A binder for this site on a GNAT family acetyltransferase from Eubacteriales faces a mixed chemical problem. The surface combines exposed backbone groups that need hydrogen-bond partners, aromatic and proline rings that offer nonpolar contact, and charges of both signs. All structures and binding outcomes described here come from computation, not from measurement.

Target sequence: MNEKIDLSGVFSLAYIKKSRYTGSFHSMRYLLELKDGQIAATIYPGPYCFEVTPDNEKETAFFEYSPEGLNETVAWLNQCYDERYREKDTLLTGDETIQ

Starting design, a 94-residue minibinder: QKILNKPSKDPKVNSIVELVLKVIKETNYPYSVSIPKSREQFLVTIAEDTNFYFLYKKYAIEKGELKEFKKTKKYLKKFHKKMIKKFKKEPLNQ

Co-folded model of the target and the binder:
């Protein structure tokens, strides 16, 4: 089984009422925030931080602010990784991966 | 490691990078470093990363290094704020 993004250990919905939550999964970066009562999840490629990354490299999806919506958010993040990043990361095997 | 082998002229940046890389490795955070053009750019990016701070805090508590974590977090937050102002000026100059 491939390793997947799992937010259950460190993330809480209460956190994004106060601050945005940023994380990384290999070469994919993601940012979660509360916008208009919804979870707004944005993916972006790096190597730069969110503010420096051009808007045309960001993609955002919206989910219900609820445990169910969080599950859908995580599923979407994993789908984006599988569709857009996993093969590229596999081709970079042999680079200095931080483990 | 290609870009992270190129040291910064600022010794503080270099020491913090080494600390951050150690924490990433010891916590098994799946974080790629293959792209940053400089150690400063690496630190700006890791300084926004909420997952990193939670993992680092747990690591620091386990090692009895919570004071060091708080100092490093404070440095990274200040560094991030400073560098964001610099980077925004460059892209927004018309």
């Amino acid at each position: 089984m491939n390793e997947k993004i799992d937010l259950s250990g460190v993330f809480s919905l209460a956190y994004i009422k106060k601050s945005r939550y940023t994380g990384s999964f290999h070469s994919m970066r993601y940012l979660l925030e509360l916008k208009d009562g919804q979870i707004a999840a944005t993916i972006y490629p790096g190597p730069y931080c969110f503010e420096v990354t051009p808007d045309n490299e960001k993609e955002t999806a919206f989910f219900e602010y609820s445990p169910e919506g969080l599950n859908e958010t995580v599923a979407w993040l994993n789908q984006c990784y599988d569709e857009r990043y996993r093969e590229k990361d596999t081709l970079l095997t042999g680079d200095e991966t931080i483990q | 490691q290609k870009i992270l082998n190129k040291p910064s002229k600022d010794p503080k940046v270099n020491s913090i990078v080494e600390l951050v890389l150690k924490v990433i490795k010891e916590t098994n955070y799946p974080y790629s470093v293959s792209i940053p053009k400089s150690r400063e750019q690496f630190l700006v990016t890791i300084a926004e990363d909420t997952n990193f701070y939670f993992l680092y805090k747990k690591y620091a508590i386990e090692k009895g290094e919570l004071k060091e974590f708080k100092k490093t977090k404070k440095y990274l937050k200040k560094f991030h704020k400073k560098m964001i102002k610099k980077f925004k000026k460059e892209p927004l100059n018309q």

Each variant is built on the best design so far and compared with it. Mutations always refer to the binder and are carried forward only where stated.

## Variant 1: Ser32Val

Following Ser32Val, in a binder loop, predicted binding to the target is essentially unaltered. Valine keeps serine's contacts with target His26 and Ser27 and adds target Leu92, while a backbone hydrogen bond to target Arg29 replaces the one to His26. These changes may roughly cancel.

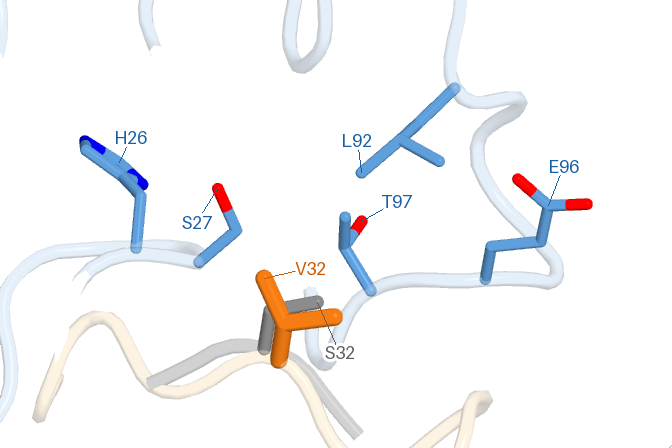
Ser32Val near target His26, Ser27 and Leu92, with the old side chain gray, the new one orange and target residues blue. Throughout, dashed lines are the polar contacts of just the one model drawn; a bond that most other predictions lack is treated as absent in the text.

## Variant 2: Ile24Tyr

Our model suggests that Ile24Tyr, in helix 1, hinders recognition of the target. The isoleucine makes no consistent target contact, and the variant cannot be placed reliably, so contacts do not explain the loss.

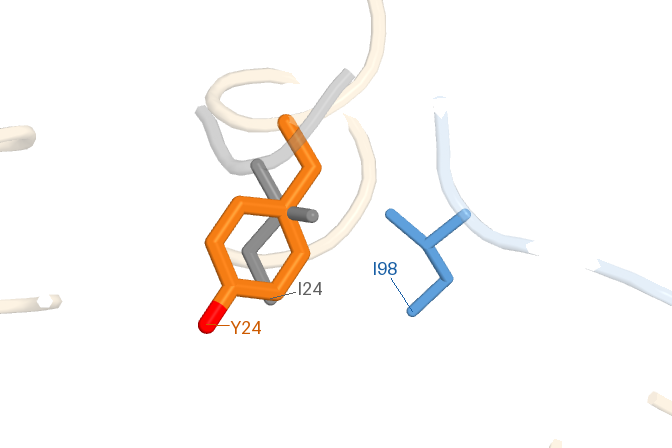
Ile24Tyr near target Ile98, with the variant overlaid on the earlier pose.

## Variant 3: Thr45Tyr

With Thr45Tyr introduced in helix 2, the predicted affinity holds about steady. Threonine touches target Arg29 and Tyr48 and hydrogen-bonds to the backbone of target Pro47 and Cys49. Tyrosine instead lies against Arg29 and Pro47 and bonds to Arg29 through its backbone, apparently an even trade.

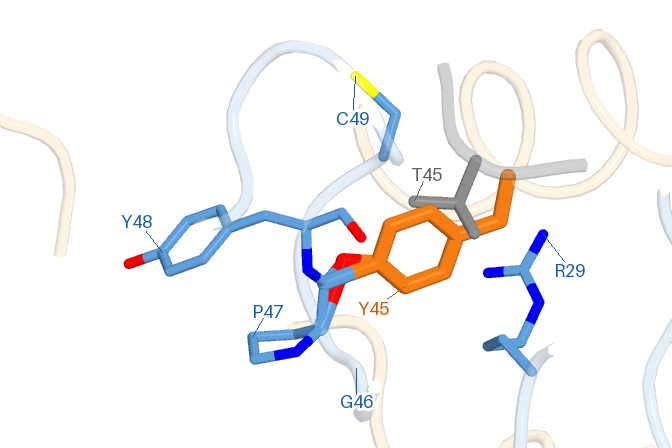
Thr45Tyr beside target Arg29, Pro47, Tyr48 and Cys49.

## Variant 4: Pro91Arg

After Pro91Arg, in helix 4, the predicted affinity is much higher. Proline makes no lasting target contact, whereas arginine lies along target Tyr48, Val52 and Pro54 and forms a salt bridge with target Glu57. Its long, positively tipped side chain seems suited to a nonpolar patch bordered by an acid. Binder Ile35 also gains contact with target Ser27 and Gly46. This variant becomes the best design so far.

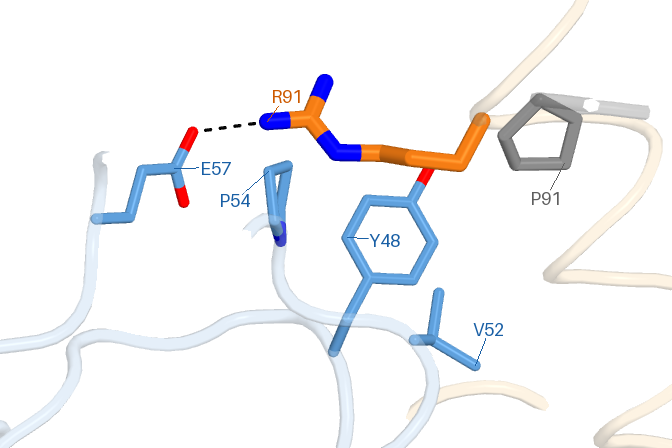
Pro91Arg beside target Tyr48, Val52, Pro54 and Glu57, with the earlier binder overlaid on the new pose.

## Variant 5: Tyr29Asn

Following Tyr29Asn, in the loop after helix 1, predicted binding is sharply reduced. Tyrosine rests against target Ser24 and hydrogen-bonds to its backbone, while asparagine only grazes target Ile98. Neighboring binder Pro30 loses its hold on target Phe25 and His26, suggesting that the tyrosine helps position the loop.

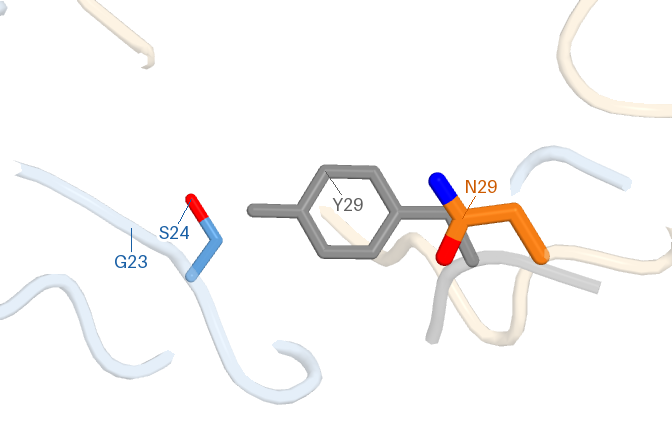
Tyr29Asn near target Gly23 and Ser24.

## Variant 6: Arg91Asn

Our model suggests that Arg91Asn, in helix 4, weakens recognition. The salt bridge to target Glu57 and the contacts with target Tyr48, Val52 and Pro54 all disappear. Asparagine is uncharged and probably too short to reach this patch.

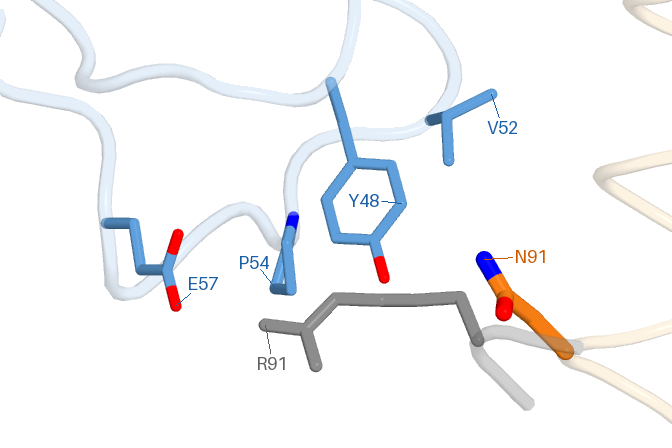
Arg91Asn with target Tyr48, Val52, Pro54 and Glu57.

## Variant 7: Thr45Tyr, Asp49Thr and Gln94Tyr

With Thr45Tyr in helix 2, Asp49Thr in the following loop and Gln94Tyr at the C-terminus, the predicted affinity falls steeply. The pose shifts: binder Tyr45 hydrogen-bonds to target Ser24, formerly the partner of binder Asp49, and binder Thr49 bonds to target Arg29. Binder position 94 loses its hydrogen bond to target Tyr48. Thr45Tyr was tolerated alone on an earlier design, but no mutation can be singled out here.

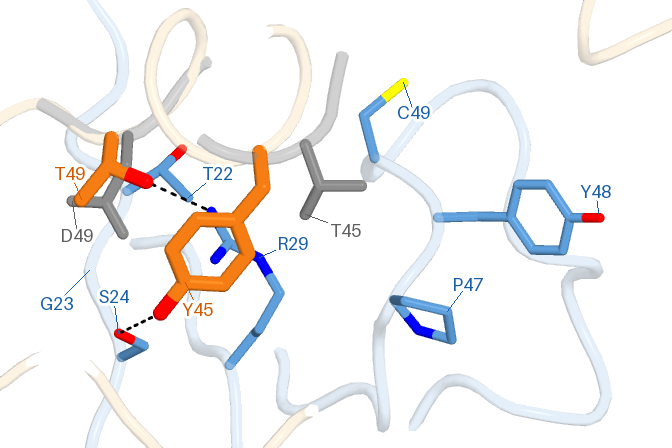
Thr45Tyr and Asp49Thr near target Ser24, Arg29 and Pro47.

## Variant 8: Arg91Glu

After Arg91Glu, in helix 4, the predicted affinity is lower. Glutamate only brushes target Val52 and Pro54, losing arginine's contact with target Tyr48 and its salt bridge to target Glu57. A negative charge is presumably a poor match for that acidic neighbor.

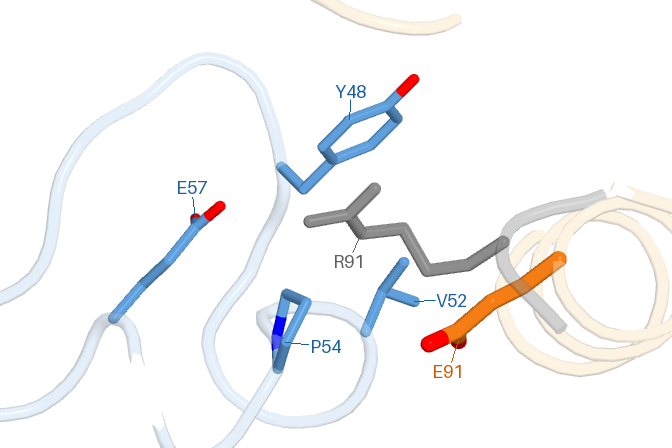
Arg91Glu with target Tyr48, Val52, Pro54 and Glu57.

## Variant 9: Asn51Leu

Following Asn51Leu, in helix 3, predicted binding is reduced. Leucine keeps the backbone pairing with target Thr22 and touches target Val10, but gives up asparagine's hydrogen bond and packing with target Tyr21. Nonpolar contact apparently does not replace a polar partner for the tyrosine.

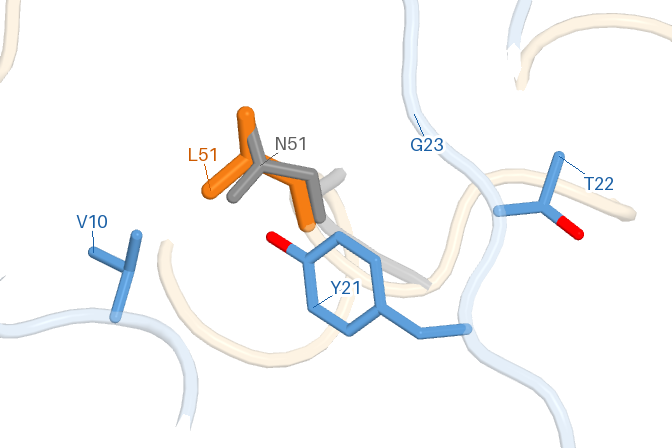
Asn51Leu among target Val10, Tyr21 and Thr22.

## Variant 10: Glu48Pro

Our model suggests that Glu48Pro, in helix 2, hinders recognition. Glutamate touches target Thr22, Cys49 and Phe50 and hydrogen-bonds to target Tyr44 and the Phe50 backbone. Proline makes only a backbone hydrogen bond to Thr22. The lost side-chain interactions are a likely cause, and proline may also strain the helix.

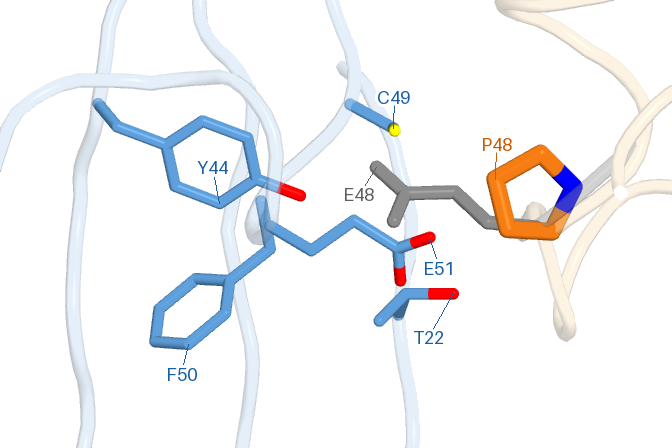
Glu48Pro beside target Thr22, Tyr44, Cys49 and Phe50.

## Variant 11: Glu48Ser

With Glu48Ser introduced at the same helical position, the predicted affinity falls. Serine makes only glancing contact with target Thr22 and Cys49 and lacks glutamate's hydrogen bonds to target Tyr44 and Phe50. Polarity without reach appears insufficient, and proline's rigidity is not needed to produce a loss here.

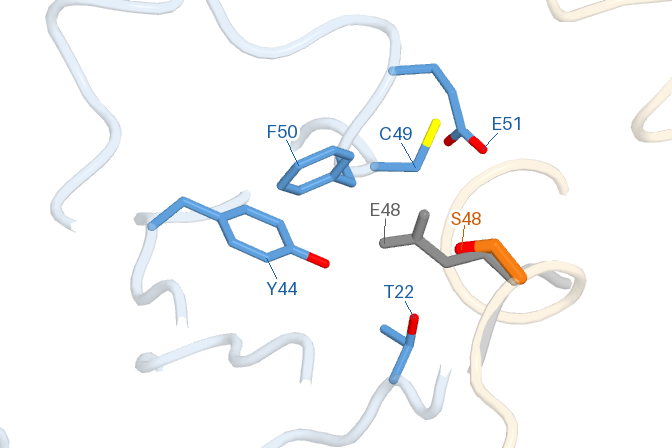
Glu48Ser beside target Thr22, Tyr44, Cys49 and Phe50.

## Variant 12: Ser32Asn, Glu48Gln and Ile84Pro

After Ser32Asn in the loop, Glu48Gln in helix 2 and Ile84Pro in helix 4, the predicted affinity is lower. Binder Asn32 gains a hydrogen bond to target Asp89 but loses the backbone pairing with target His26. Binder Gln48, though as long as glutamate, lacks its bonds to target Tyr44 and Phe50. Binder Pro84 loses isoleucine's contact with target Glu51. Any of these changes could contribute.

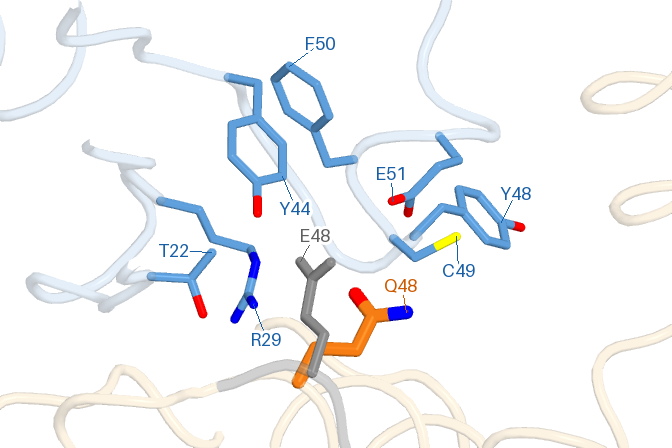
Glu48Gln near target Thr22, Tyr44, Cys49 and Phe50.

## Variant 13: Arg91Lys

Following Arg91Lys, in helix 4, predicted binding is reduced. Lysine keeps contact with target Val52 but not with target Tyr48, Pro54 or Glu57. Positive charge alone seems inadequate; arginine's longer reach and flat guanidinium group probably let it pack and form the salt bridge together.

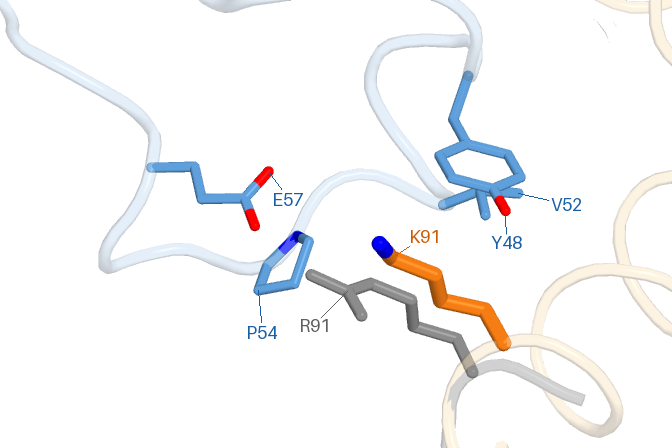
Arg91Lys with target Tyr48, Val52, Pro54 and Glu57.

## Variant 14: Ser32Asp

Our model suggests that Ser32Asp, in the loop after helix 1, enhances recognition. Aspartate still touches target His26, but loses serine's backbone bond to it and the contact with target Ser27, and sits near the like-charged target Asp89. These contacts do not account for the gain. The mutation joins Arg91 in the best design so far.

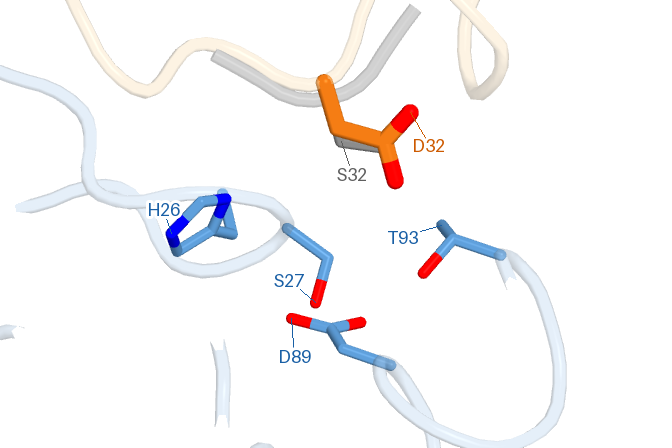
Ser32Asp near target His26, Ser27 and Asp89.

## Variant 15: Asp49Asn

With Asp49Asn introduced between helices 2 and 3, the predicted affinity drops sharply. Both side chains touch target Gly23 and hydrogen-bond to target Ser24, so the direct contacts offer no explanation. Nearby, binder Tyr31 loses contact with target Arg29, and binder Glu48 forms a salt bridge to that arginine. The aspartate's charge may help organize this region.

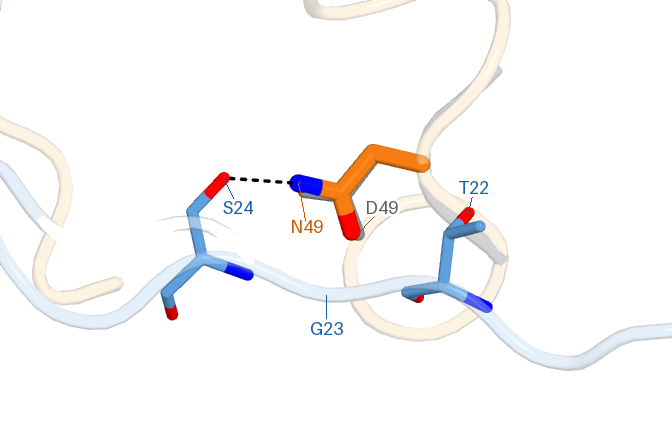
Asp49Asn beside target Thr22, Gly23 and Ser24.

## Variant 16: Tyr29Phe, Ile35Phe and Glu48Ser

After the loop mutations Tyr29Phe and Ile35Phe, together with Glu48Ser in helix 2, the predicted affinity is much lower. No reliable pose emerges, so the new contacts are unknown. The mutations remove the groups that hydrogen-bond to target Ser24, Tyr44 and Phe50, and enlarge a residue that lay against target Ser27, Gly46 and Pro47. Glu48Ser was unfavorable alone, but the shares cannot be separated.

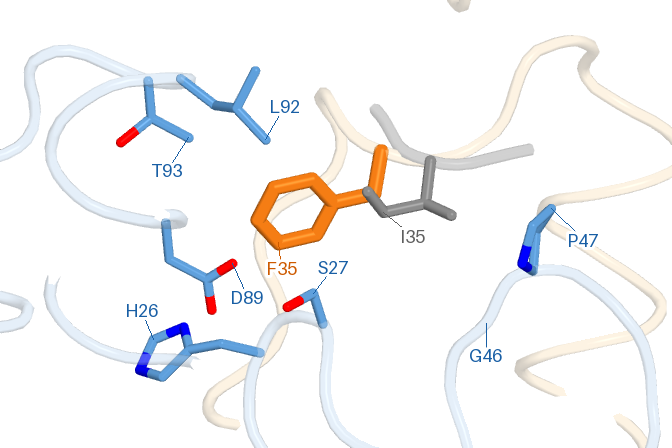
Ile35Phe near target Ser27, Gly46 and Pro47.

## Variant 17: Thr45Asp

Following Thr45Asp, in helix 2, predicted binding is greatly reduced. Aspartate forms a salt bridge with target Arg29 but gives up threonine's hydrogen bond to the target Pro47 backbone. Binder Glu48 also loses its bond to target Tyr44 and lies near the like-charged target Glu51. In this setting, the salt bridge apparently does not offset the rearrangement.

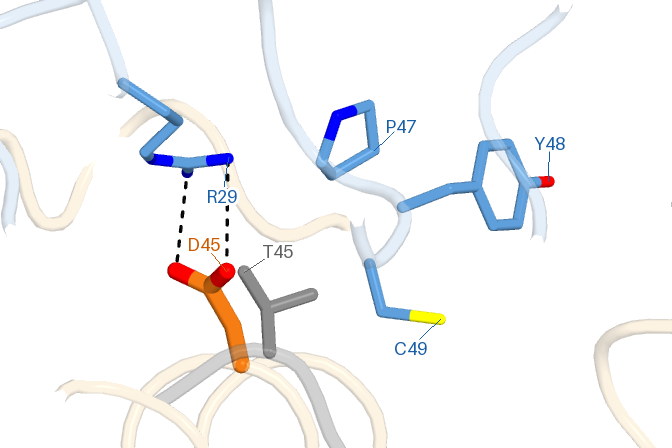
Thr45Asp beside target Arg29, Pro47 and Cys49.

## Variant 18: Pro36Phe, Thr45Asp and Asn51Glu

Our model suggests that Pro36Phe in the loop, Thr45Asp in helix 2 and Asn51Glu in helix 3 together enhance recognition. Binder Phe36 rests against target Pro47, which proline only grazed. Binder Asp45 again pairs with target Arg29 and now touches target Cys49. Binder Glu51 trades the hydrogen bond to target Tyr21 for one to target Tyr30 and adds contact with target Val10.

Since Thr45Asp alone was strongly unfavorable, its effect either depends on its companions or is outweighed by them. All three mutations enter the best design so far, with none individually credited.

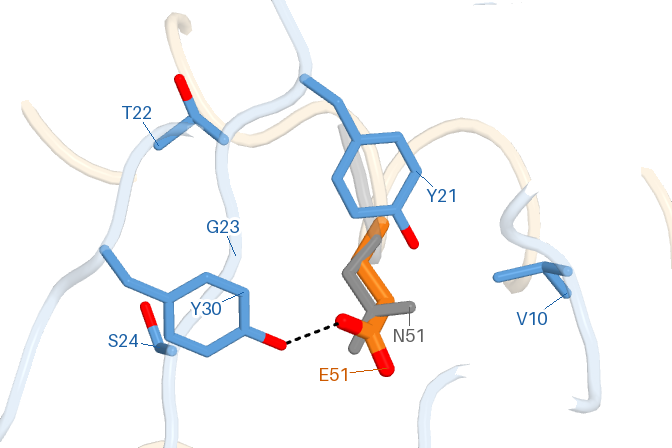
Asn51Glu among target Val10, Tyr21, Thr22 and Tyr30.

## Variant 19: Tyr31Lys, Glu51Trp and Lys88Gln

With Tyr31Lys in the loop, Glu51Trp in helix 3 and Lys88Gln in helix 4, the predicted affinity falls steeply. Binder Lys31 hydrogen-bonds to target Ser24 but loses tyrosine's contact with target Arg29. Binder Trp51 keeps glutamate's packing but not its bond to target Tyr30, and binder Gln88 loses lysine's salt bridge to target Glu51. Each loss is a plausible contributor.

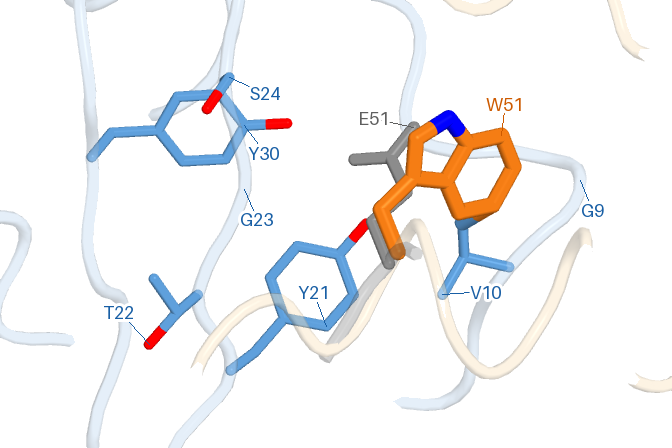
Glu51Trp among target Val10, Tyr21, Thr22 and Tyr30.

## What the predictions favor

The best design overall is variant 18, carrying Ser32Asp, Pro36Phe, Thr45Asp, Asn51Glu and Pro91Arg. Its interface is modelled with confidence, and its predicted binding is much stronger than that of the starting design.

Final sequence: QKILNKPSKDPKVNSIVELVLKVIKETNYPYDVSIFKSREQFLVDIAEDTEFYFLYKKYAIEKGELKEFKKTKKYLKKFHKKMIKKFKKERLNQ

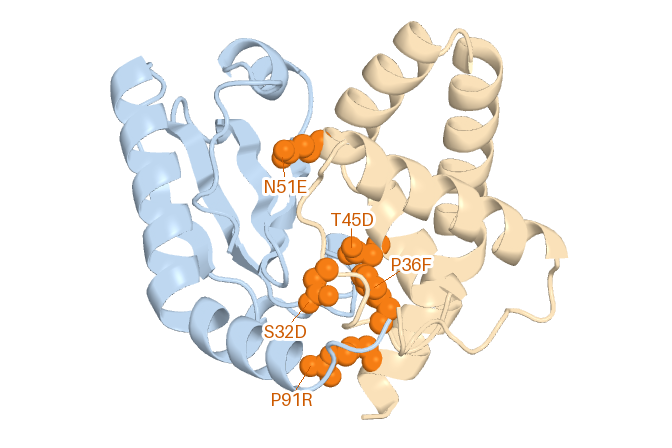
The final complex, with the target pale blue, the binder pale orange and side chains that differ from the start as orange spheres.

The predictions favor arginine at binder position 91, spanning target Tyr48, Val52 and Pro54 to reach Glu57; proline, asparagine, glutamate and lysine all fare worse. They also favor binder Tyr29 and Asp49 against target Ser24, and a long acidic side chain at binder position 48, bonding to the backbone around target Phe50.

Binder position 51 appears to need a polar group that can reach target Tyr21 or Tyr30, and position 32 prefers aspartate for unclear reasons. Binder Phe36, Asp45 and Glu51 are supported only as a set. Binder Pro30, Thr50 and Phe54 provide backbone pairing or packing but were never varied.

The predictions argue against shortening the side chains at binder positions 29, 48 and 91, neutralizing Asp49, placing leucine at 51 or tyrosine at 24, and adding Asp45 alone. A new salt bridge or nonpolar contact is best judged together with the hydrogen bonds it displaces.